# Designing an antibody against the signal recognition particle 19 kDa protein

A methionine flanked by lysines and arginines marks a largely helical site on the signal recognition particle 19 kDa protein of Methanococcoides burtonii. The binder is an antibody Fv, and numbering runs sequentially along each chain shown. All structures and binding outcomes here come from calculation, not measurement.

Target sequence: MREKGKLVIWPANLDKSRSRKGGRIISRKSSLEAPLLRELTAAAEKLNLNPEVEADKKYPRTWWESSGRILVDNNEAKTMVARKIAKTIKEARGG

Starting design and first lead: VH: QITLKESGPTLVKPTQTLTLTCTFSGFSVSDIGVVISWIRQPPGKALEWLALIDNRDDKRNNPSLKSRLTVTKDTSKNQVVLTMTNMDPVDTATYYCARDEDGEGFLYWGQGTLVTVSS VL: DIQMTQSPSSLSTSVGDRVTITCRASQGILSFLAWYQQKPGKAPKLLIYEVSNLQSGVASRFSGSGSGTDFTFTISSLQPEDVATYFCQQDLSLPITFGQGTKLEIK

Backbone model:
């Protein structure tokens, strides 16, 4: 999904506990336990993706949670961006 | 067992269009997180990344080749197709398809197919 | 585009010797670096990903290190079956780019 010509990345996109219908777009092996918006933001900054944070946005399938989302540069396929963000978060968590 | 196999012509005349097909076994091109790249290697030279397509049908081409490249996916045949227009002798290379393994590099490669461009 | 420059371009040494190959990126690539082995007529084989992680089934004599722009690939004790071309690859940003390769031979 895209917004303002940028890529939209949700925590659900990287969440190991989510199904495809629940919003996950990378393999479970590549995914994270309970990814946080601040982790996505920090990873995107480290990757020079120029993130814009939208803290009040809710993923449709989990409307009861206010997960937020980030908008990042649209220079690569969304799947590849999501995997890089997940990898960067794993490294920050010590893993 | 995951396998990739390139198929297509081995000899192409200058100016013609090359069409190569990569056929997959052991996984579906529609599986979540699958990213397929085309990569070529001229004889004795470095590998050059050409293009990719992911399971979401997002496509990216090497800007050095501009609009010469088209990559498409045929889910029903479990295939990815590369089309490269206006072939020139400098495009003579072994062409590979490869699967990006969770952003950790290319673990699975096809055997490659040598395409010679000459009159 | 991020250029990957390897050194040396070729190397001839003896069985049992330590081999070191370096790879320099034209700009920082964090840890988005892999190493491959390629034998004549064959597709590349992934040896190391994320700078230092050994791919499953790869011999422990292979290792990698480095960060940022400077990376090193090492074979601790060269074996006859290690005769091949070795090259690095970055995937921080598109286009994905590869080093020109280092041809390794035994004296």
């Amino acid at each position: 999904m895209r917004e303002k010509g940028k890529l939209v990345i949700w925590p659900a996109n990287l969440d190991k506990s989510r199904s495809r219908k629940g919003g996950r777009i990378i393999s479970r092996k590549s995914s994270l336990e309970a990814p946080l918006l601040r982790e996505l933001t920090a990873a995107a900054e480290k990757l020079n993706l120029n993130p814009e944070v939208e803290a009040d946005k809710k993923y449709p399938r989990t409307w009861w949670e206010s997960s937020g989302r980030i908008l990042v540069d649209n220079n690569e396929a969304k799947t590849m961006v999501a995997r890089k963000i997940a990898k960067t978060i794993k490294e920050a968590r010590g893993g | 067992q995951i396998t990739l196999k390139e198929s297509g012509p081995t000899l192409v005349k200058p100016t013609q269009t090359l069409t190569l097909t990569c056929t997959f076994s052991g996984f579906s091109v529609s599986d979540i997180g699958v990213v397929i790249s085309w990569i070529r290697q001229p004889p004795g030279k470095a590998l050059e990344w050409l293009a990719l397509i992911d399971n979401r049908d997002d496509k990216r081409n090497n800007p050095s080749l501009k609009s010469r490249l088209t990559v498409t996916k045929d889910t029903s045949k479990n295939q990815v197709v590369l089309t490269m227009t206006n072939m020139d002798p400098v495009d003579t290379a072994t062409y590979y398809c490869a699967r990006d393994e969770d952003g950790e590099g290319f673990l699975y490669w096809g055997q490659g197919t040598l395409v010679t461009v000459s009159s | 585009d991020i250029q990957m420059t390897q050194s040396p371009s070729s190397l001839s040494t003896s069985v049992g010797d330590r081999v070191t190959i370096t790879c320099r990126a034209s700009q920082g690539i964090l840890s988005f670096l892999a190493w491959y082995q390629q034998k004549p007529g064959k597709a590349p084989k992934l040896l190391i990903y994320e700078v230092s992680n050994l791919q499953s089934g790869v011999a422990s004599r292979f290792s990698g290190s480095g960060s940022g722009t400077d990376f090193t690939f090492t074979i601790s004790s060269l074996q006859p079956e290690d005769v091949a071309t070795y090259f690095c690859q970055q995937d921080l940003s598109l286009p994905i780019t590869f080093g020109q390769g280092t041809k390794l031979e035994i004296k």

Step 1. Heavy-chain Asn55Asp/Arg60Lys changes an asparagine grazing target Arg20 and an arginine hydrogen-bonded to target Asn74 and Glu76. The pair is predicted to be tolerated, without gain, and is not kept. Asp55 forms a salt bridge with Arg20, while Lys60 loses the hydrogen bonds and approaches the positive target Arg2. The effects may cancel.

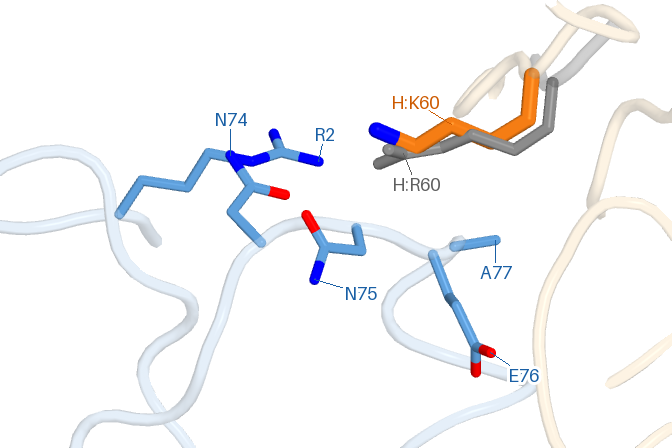
Heavy-chain Arg60Lys, with the old side chain gray, the new one orange, and target Arg2, Asn74 and Glu76 blue. Each close-up shows one of several predicted models, with close polar atoms joined by dashes; a bond that most other predictions lack is treated as absent in the text.

Step 2. Heavy-chain Ile32Pro/light-chain Ser93Thr alters an isoleucine resting on target Arg20, Ile25 and Ile26, and a peripheral serine. Predicted binding is essentially unchanged, and the current lead stays. Proline gives up packing against Ile25, but a new backbone hydrogen bond to that residue from heavy-chain Gly33 may compensate.

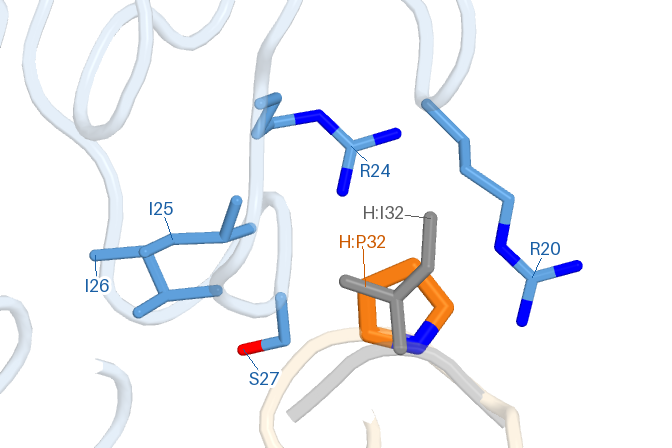
Heavy-chain Ile32Pro beside target Arg20, Ile25 and Ile26.

Step 3. Heavy-chain Asp54Met/Asp58Glu replaces aspartates hydrogen-bonded to target Thr79 and the Lys78 backbone, respectively. The calculation strongly disfavors the pair. No reliable model of the complex emerges, so crowding by the longer side chains is only a conjecture.

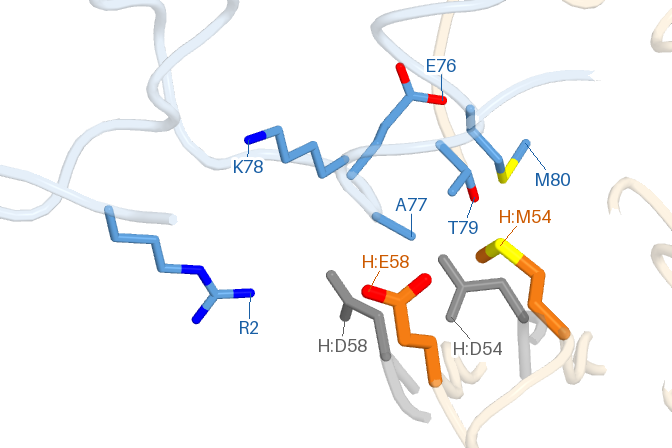
Heavy-chain Asp54Met/Asp58Glu with target Ala77, Lys78 and Thr79.

Step 4. Heavy-chain Leu52Trp/Asp58Ile enlarges a leucine lying against target Met80 and removes the aspartate bonded to target Lys78. A large predicted loss follows. The antibody cannot be placed with confidence; added bulk or the missing polar group could be responsible.

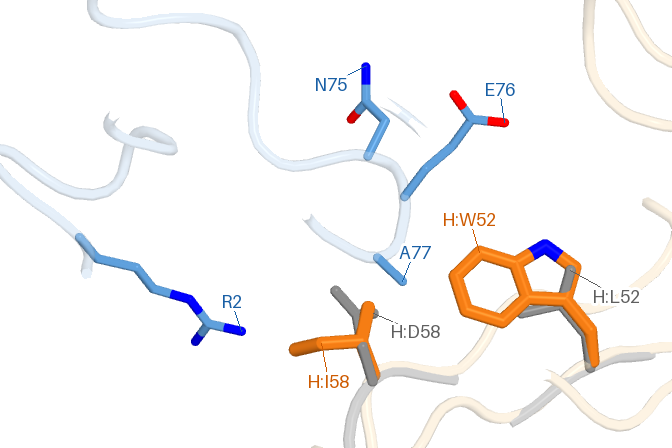
Heavy-chain Leu52Trp/Asp58Ile near target Asn75, Glu76 and Ala77, with the old binder overlaid on the new pose.

Step 5. Heavy-chain Val35Ile/Arg60Phe changes a valine touching target Thr79, Met80 and Arg83, and the arginine bonded to the target's Asn74 loop. The result is a slight predicted gain, and this becomes the current lead. Ile35 retains Thr79 and Met80, Phe60 rests on target Asn75, and heavy-chain Glu104 pairs with target Lys29. Removing a positive charge near a basic surface may help, although neither replacement is tested alone.

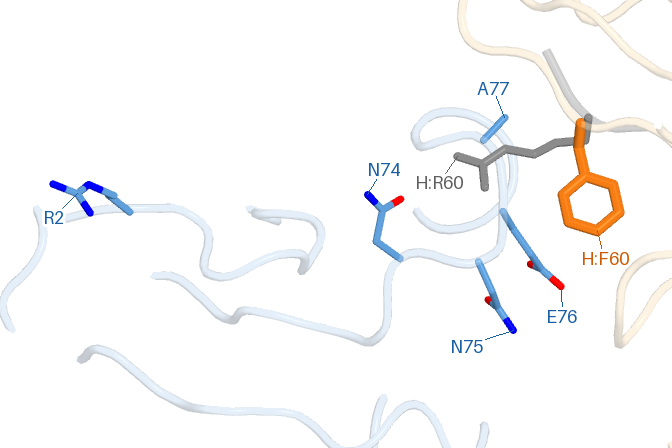
Heavy-chain Arg60Phe beside target Asn74, Asn75 and Glu76.

Step 6. Heavy-chain Asp102Tyr/light-chain Ser93Tyr replaces an aspartate hydrogen-bonded to target Ser27 and Ser30, and a serine skimming target Glu76 and Lys84. This is predicted to impair binding severely. No dependable pose results, perhaps because one or both rings lack room.

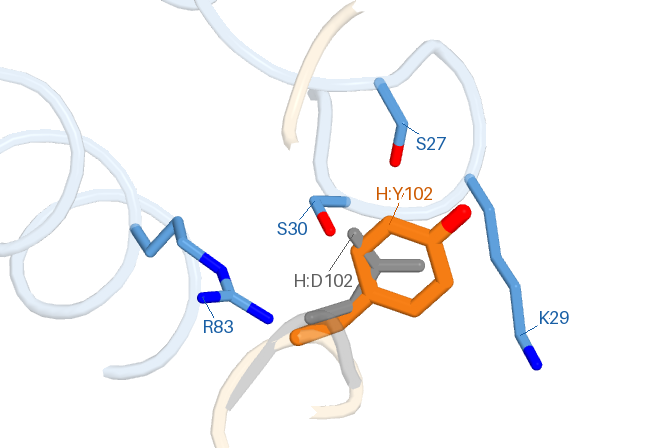
Heavy-chain Asp102Tyr with target Ser27, Ser30 and Arg83.

Step 7. Heavy-chain Gly33Asp/light-chain Ile96Thr changes residues in faint contact with the target's Ile26 loop and Met80, respectively. The pair is predicted to weaken binding. Asp33 bonds to target Ser27 and Arg83, but Thr96 makes no steady contact and heavy-chain Asp58 loses its hydrogen bond. Stripping water from a new charge, or removing nonpolar surface beside Met80, may cost more than the new bonds repay.

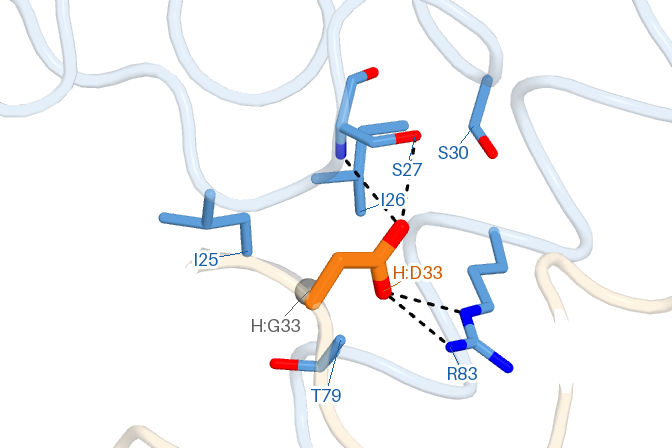
Heavy-chain Gly33Asp among target Ile26, Ser27 and Arg83.

Step 8. Heavy-chain Asn55Asp/light-chain Leu33Phe alters an asparagine just reaching target Thr79 and a leucine without steady target contact. The combination is predicted to strengthen binding and becomes the current lead. Asp55 again pairs with target Arg20, while Phe33 stays out of contact. The salt bridge is the likeliest cause, perhaps masked by heavy-chain Lys60 in step 1, though Phe33 could act indirectly.

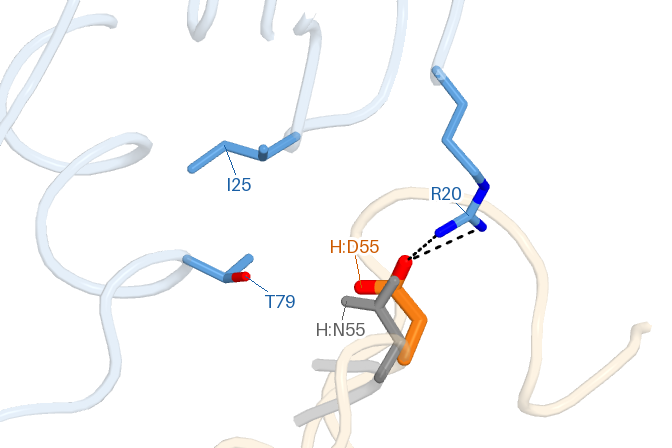
Heavy-chain Asn55Asp with target Arg20, Ile25 and Thr79.

Step 9. Heavy-chain Phe60Lys/light-chain Leu92Phe replaces the ring lying on target Asn75 and Glu76, and a leucine whose backbone bonds to target Lys84. The calculation disfavors the change. Lys60 gains hydrogen bonds to target Asn74 and Phe92 reaches target Leu47, so their contacts do not explain the result. As in step 1, lysine may be unwelcome near this basic surface.

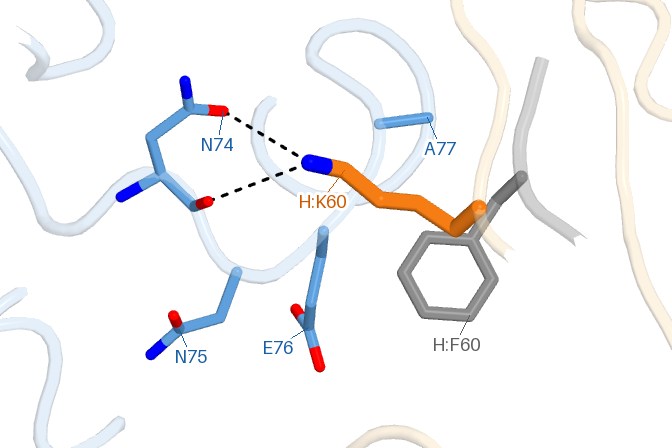
Heavy-chain Phe60Lys beside target Asn74 through Ala77.

Step 10. Heavy-chain Ile35Val/Asp100Glu shortens the residue against target Thr79 and Met80 and lengthens the acid paired with target Arg83. The predicted effect is neutral, and neither replacement is kept. Val35 covers the same residues plus Arg83, and Glu100 preserves the salt bridge, suggesting some latitude in size when the chemistry is conserved.

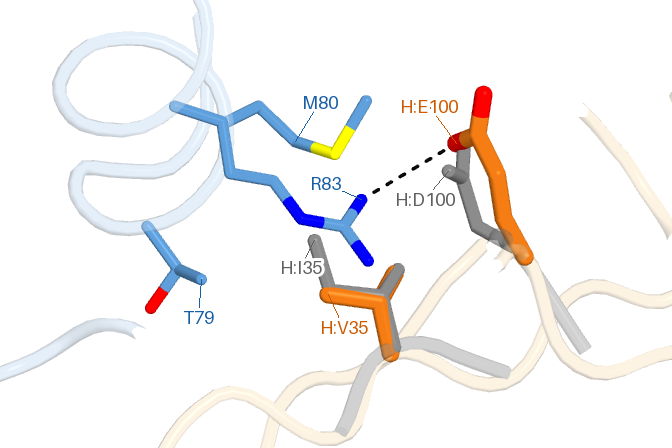
Heavy-chain Ile35Val/Asp100Glu with target Thr79, Met80 and Arg83.

Step 11. Heavy-chain Arg56Asp/light-chain Leu30Trp reverses the charge of a residue touching target Ile25 near Lys78, and enlarges a leucine against target Lys46. This is predicted to be severely damaging. Asp56 pairs with Lys78 and Trp30 lies across target Leu47, Lys84 and Lys87, but the antibody shifts and heavy-chain Ile32 leaves target Arg20 and Arg24. The local gains apparently come at the expense of overall fit.

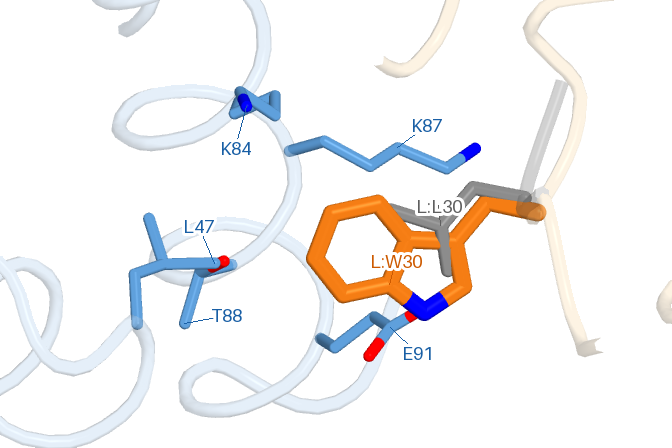
Light-chain Leu30Trp near target Leu47, Lys84 and Lys87, with the old binder overlaid on the new pose.

Step 12. Heavy-chain Asp102Ser/light-chain Leu94Asn changes the partner of target Ser27 and Ser30, and a leucine covering target Glu76 and Met80. The outcome is a predicted loss. Ser102 bonds only to Ser30, and Asn94 scarcely reaches Glu76. Uncovering Met80 is a plausible cause, as is removing an acid from a basic neighborhood.

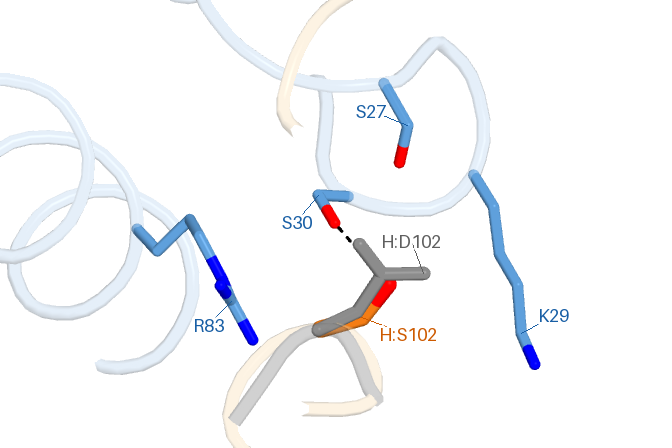
Heavy-chain Asp102Ser with target Ser27, Lys29 and Ser30.

Step 13. Heavy-chain Arg56Met/light-chain Ser31Lys replaces the arginine on target Ile25 and a serine hydrogen-bonded to target Lys87 and Glu91. The pair is predicted to weaken binding greatly. Met56 keeps the Ile25 contact, whereas Lys31 loses the bonds and brings positive charge near Lys87. This suggests the lysine is at fault, although step 11 also removes Arg56 and fares badly.

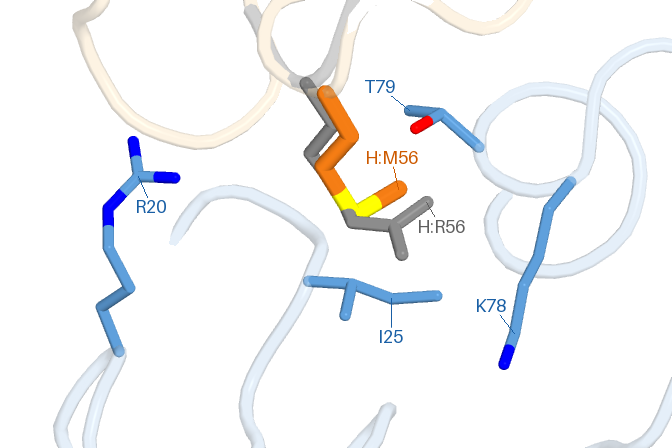
Heavy-chain Arg56Met beside target Arg20, Ile25 and Lys78.

Step 14. Heavy-chain Asp58Glu/Asp102Glu lengthens the acid bonded to target Lys78 and the one bonded to target Ser27 and Ser30. It is strongly disfavored by the calculation. Both glutamates keep those partners, so their contacts leave the loss unexplained. Extra length may displace neighbors, since heavy-chain Ile32 loses its packing against target Ile26.

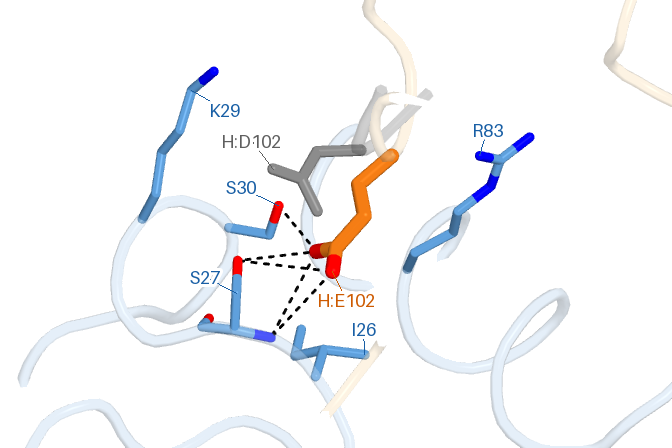
Heavy-chain Asp102Glu with target Ile26, Ser27 and Ser30.

Step 15. Heavy-chain Asp58Gln/Phe60Thr alters two residues lying along target Asn75 through Lys78. The replacements are predicted to impair binding. Gln58 retains the bond to Lys78, and Thr60 trades packing for a bond to the target Ala77 backbone. The missing negative charge or aromatic surface may matter more than these hydrogen bonds.

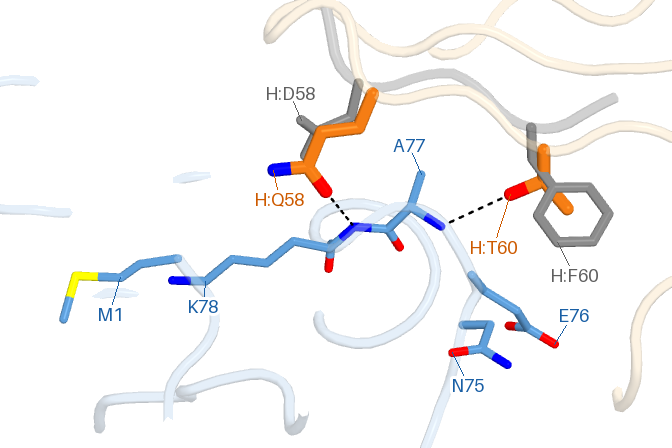
Heavy-chain Asp58Gln/Phe60Thr beside target Asn75 through Lys78.

Step 16. Heavy-chain Glu101Gly/light-chain Asp91Glu changes acids that only brush target Arg83 and Lys84, respectively. The pair is predicted to be slightly advantageous and is kept. Both new residues make only faint contact, while heavy-chain Asp102 exchanges its side-chain hydrogen bonds for a backbone bond to target Ser30. The contacts offer no clear explanation, though glycine may let the loop relax.

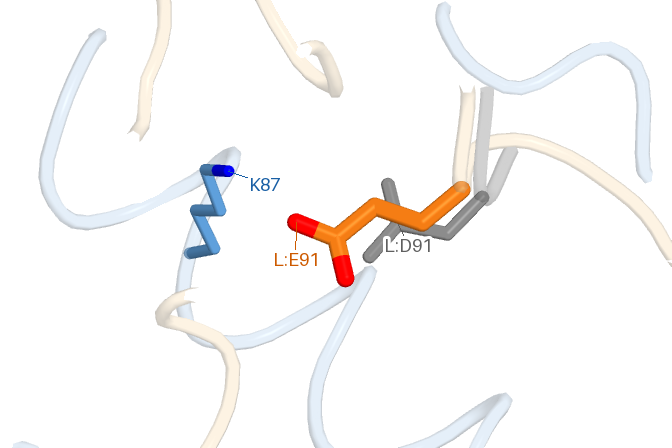
Light-chain Asp91Glu with target Lys87.

The best design is that of step 16, a large predicted gain over the start. It carries heavy-chain Val35Ile/Asn55Asp/Arg60Phe/Glu101Gly and light-chain Leu33Phe/Asp91Glu.

Final design: VH: QITLKESGPTLVKPTQTLTLTCTFSGFSVSDIGVIISWIRQPPGKALEWLALIDDRDDKFNNPSLKSRLTVTKDTSKNQVVLTMTNMDPVDTATYYCARDGDGEGFLYWGQGTLVTVSS VL: DIQMTQSPSSLSTSVGDRVTITCRASQGILSFFAWYQQKPGKAPKLLIYEVSNLQSGVASRFSGSGSGTDFTFTISSLQPEDVATYFCQQELSLPITFGQGTKLEIK

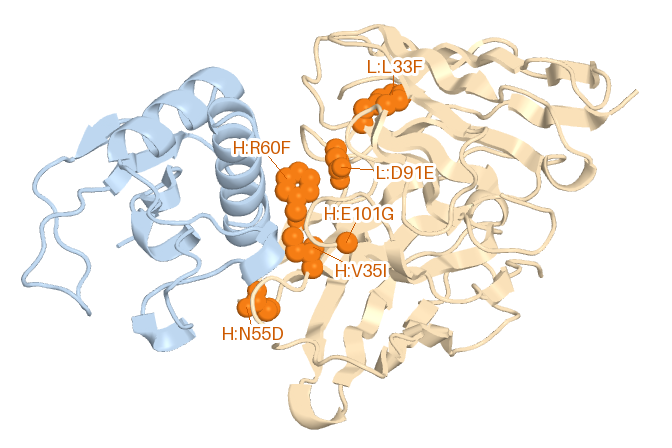
The final complex, with the target pale blue, the binder pale orange, and side chains that differ from the start as orange spheres.

The predictions favor acids placed opposite the target's basic residues: heavy-chain Asp55 for Arg20, aspartate or glutamate at heavy-chain 100 for Arg83, heavy-chain Glu104 for Lys29, and light-chain Glu50 for Lys87. Between these pairs they favor nonpolar packing. Heavy-chain Ile35 or Val35 joins light-chain Leu94 and Ile96 around target Met80. Heavy-chain Ile32 covers the target's Ile25 loop, heavy-chain Phe60 meets target Asn75, and light-chain Phe32 lies on target Leu47, Lys84 and Lys87.

The calculations also favor retaining the short aspartates at heavy-chain 54, 58 and 102, along with heavy-chain Arg56 and the small, polar light-chain Ser31. They argue against lysine at heavy-chain 60 or light-chain 31, polar replacements beside target Met80, and large rings at heavy-chain 52 or 102 or light-chain 30. Because every step pairs two replacements, each preference remains an inference, and added contacts alone are a poor guide to predicted binding.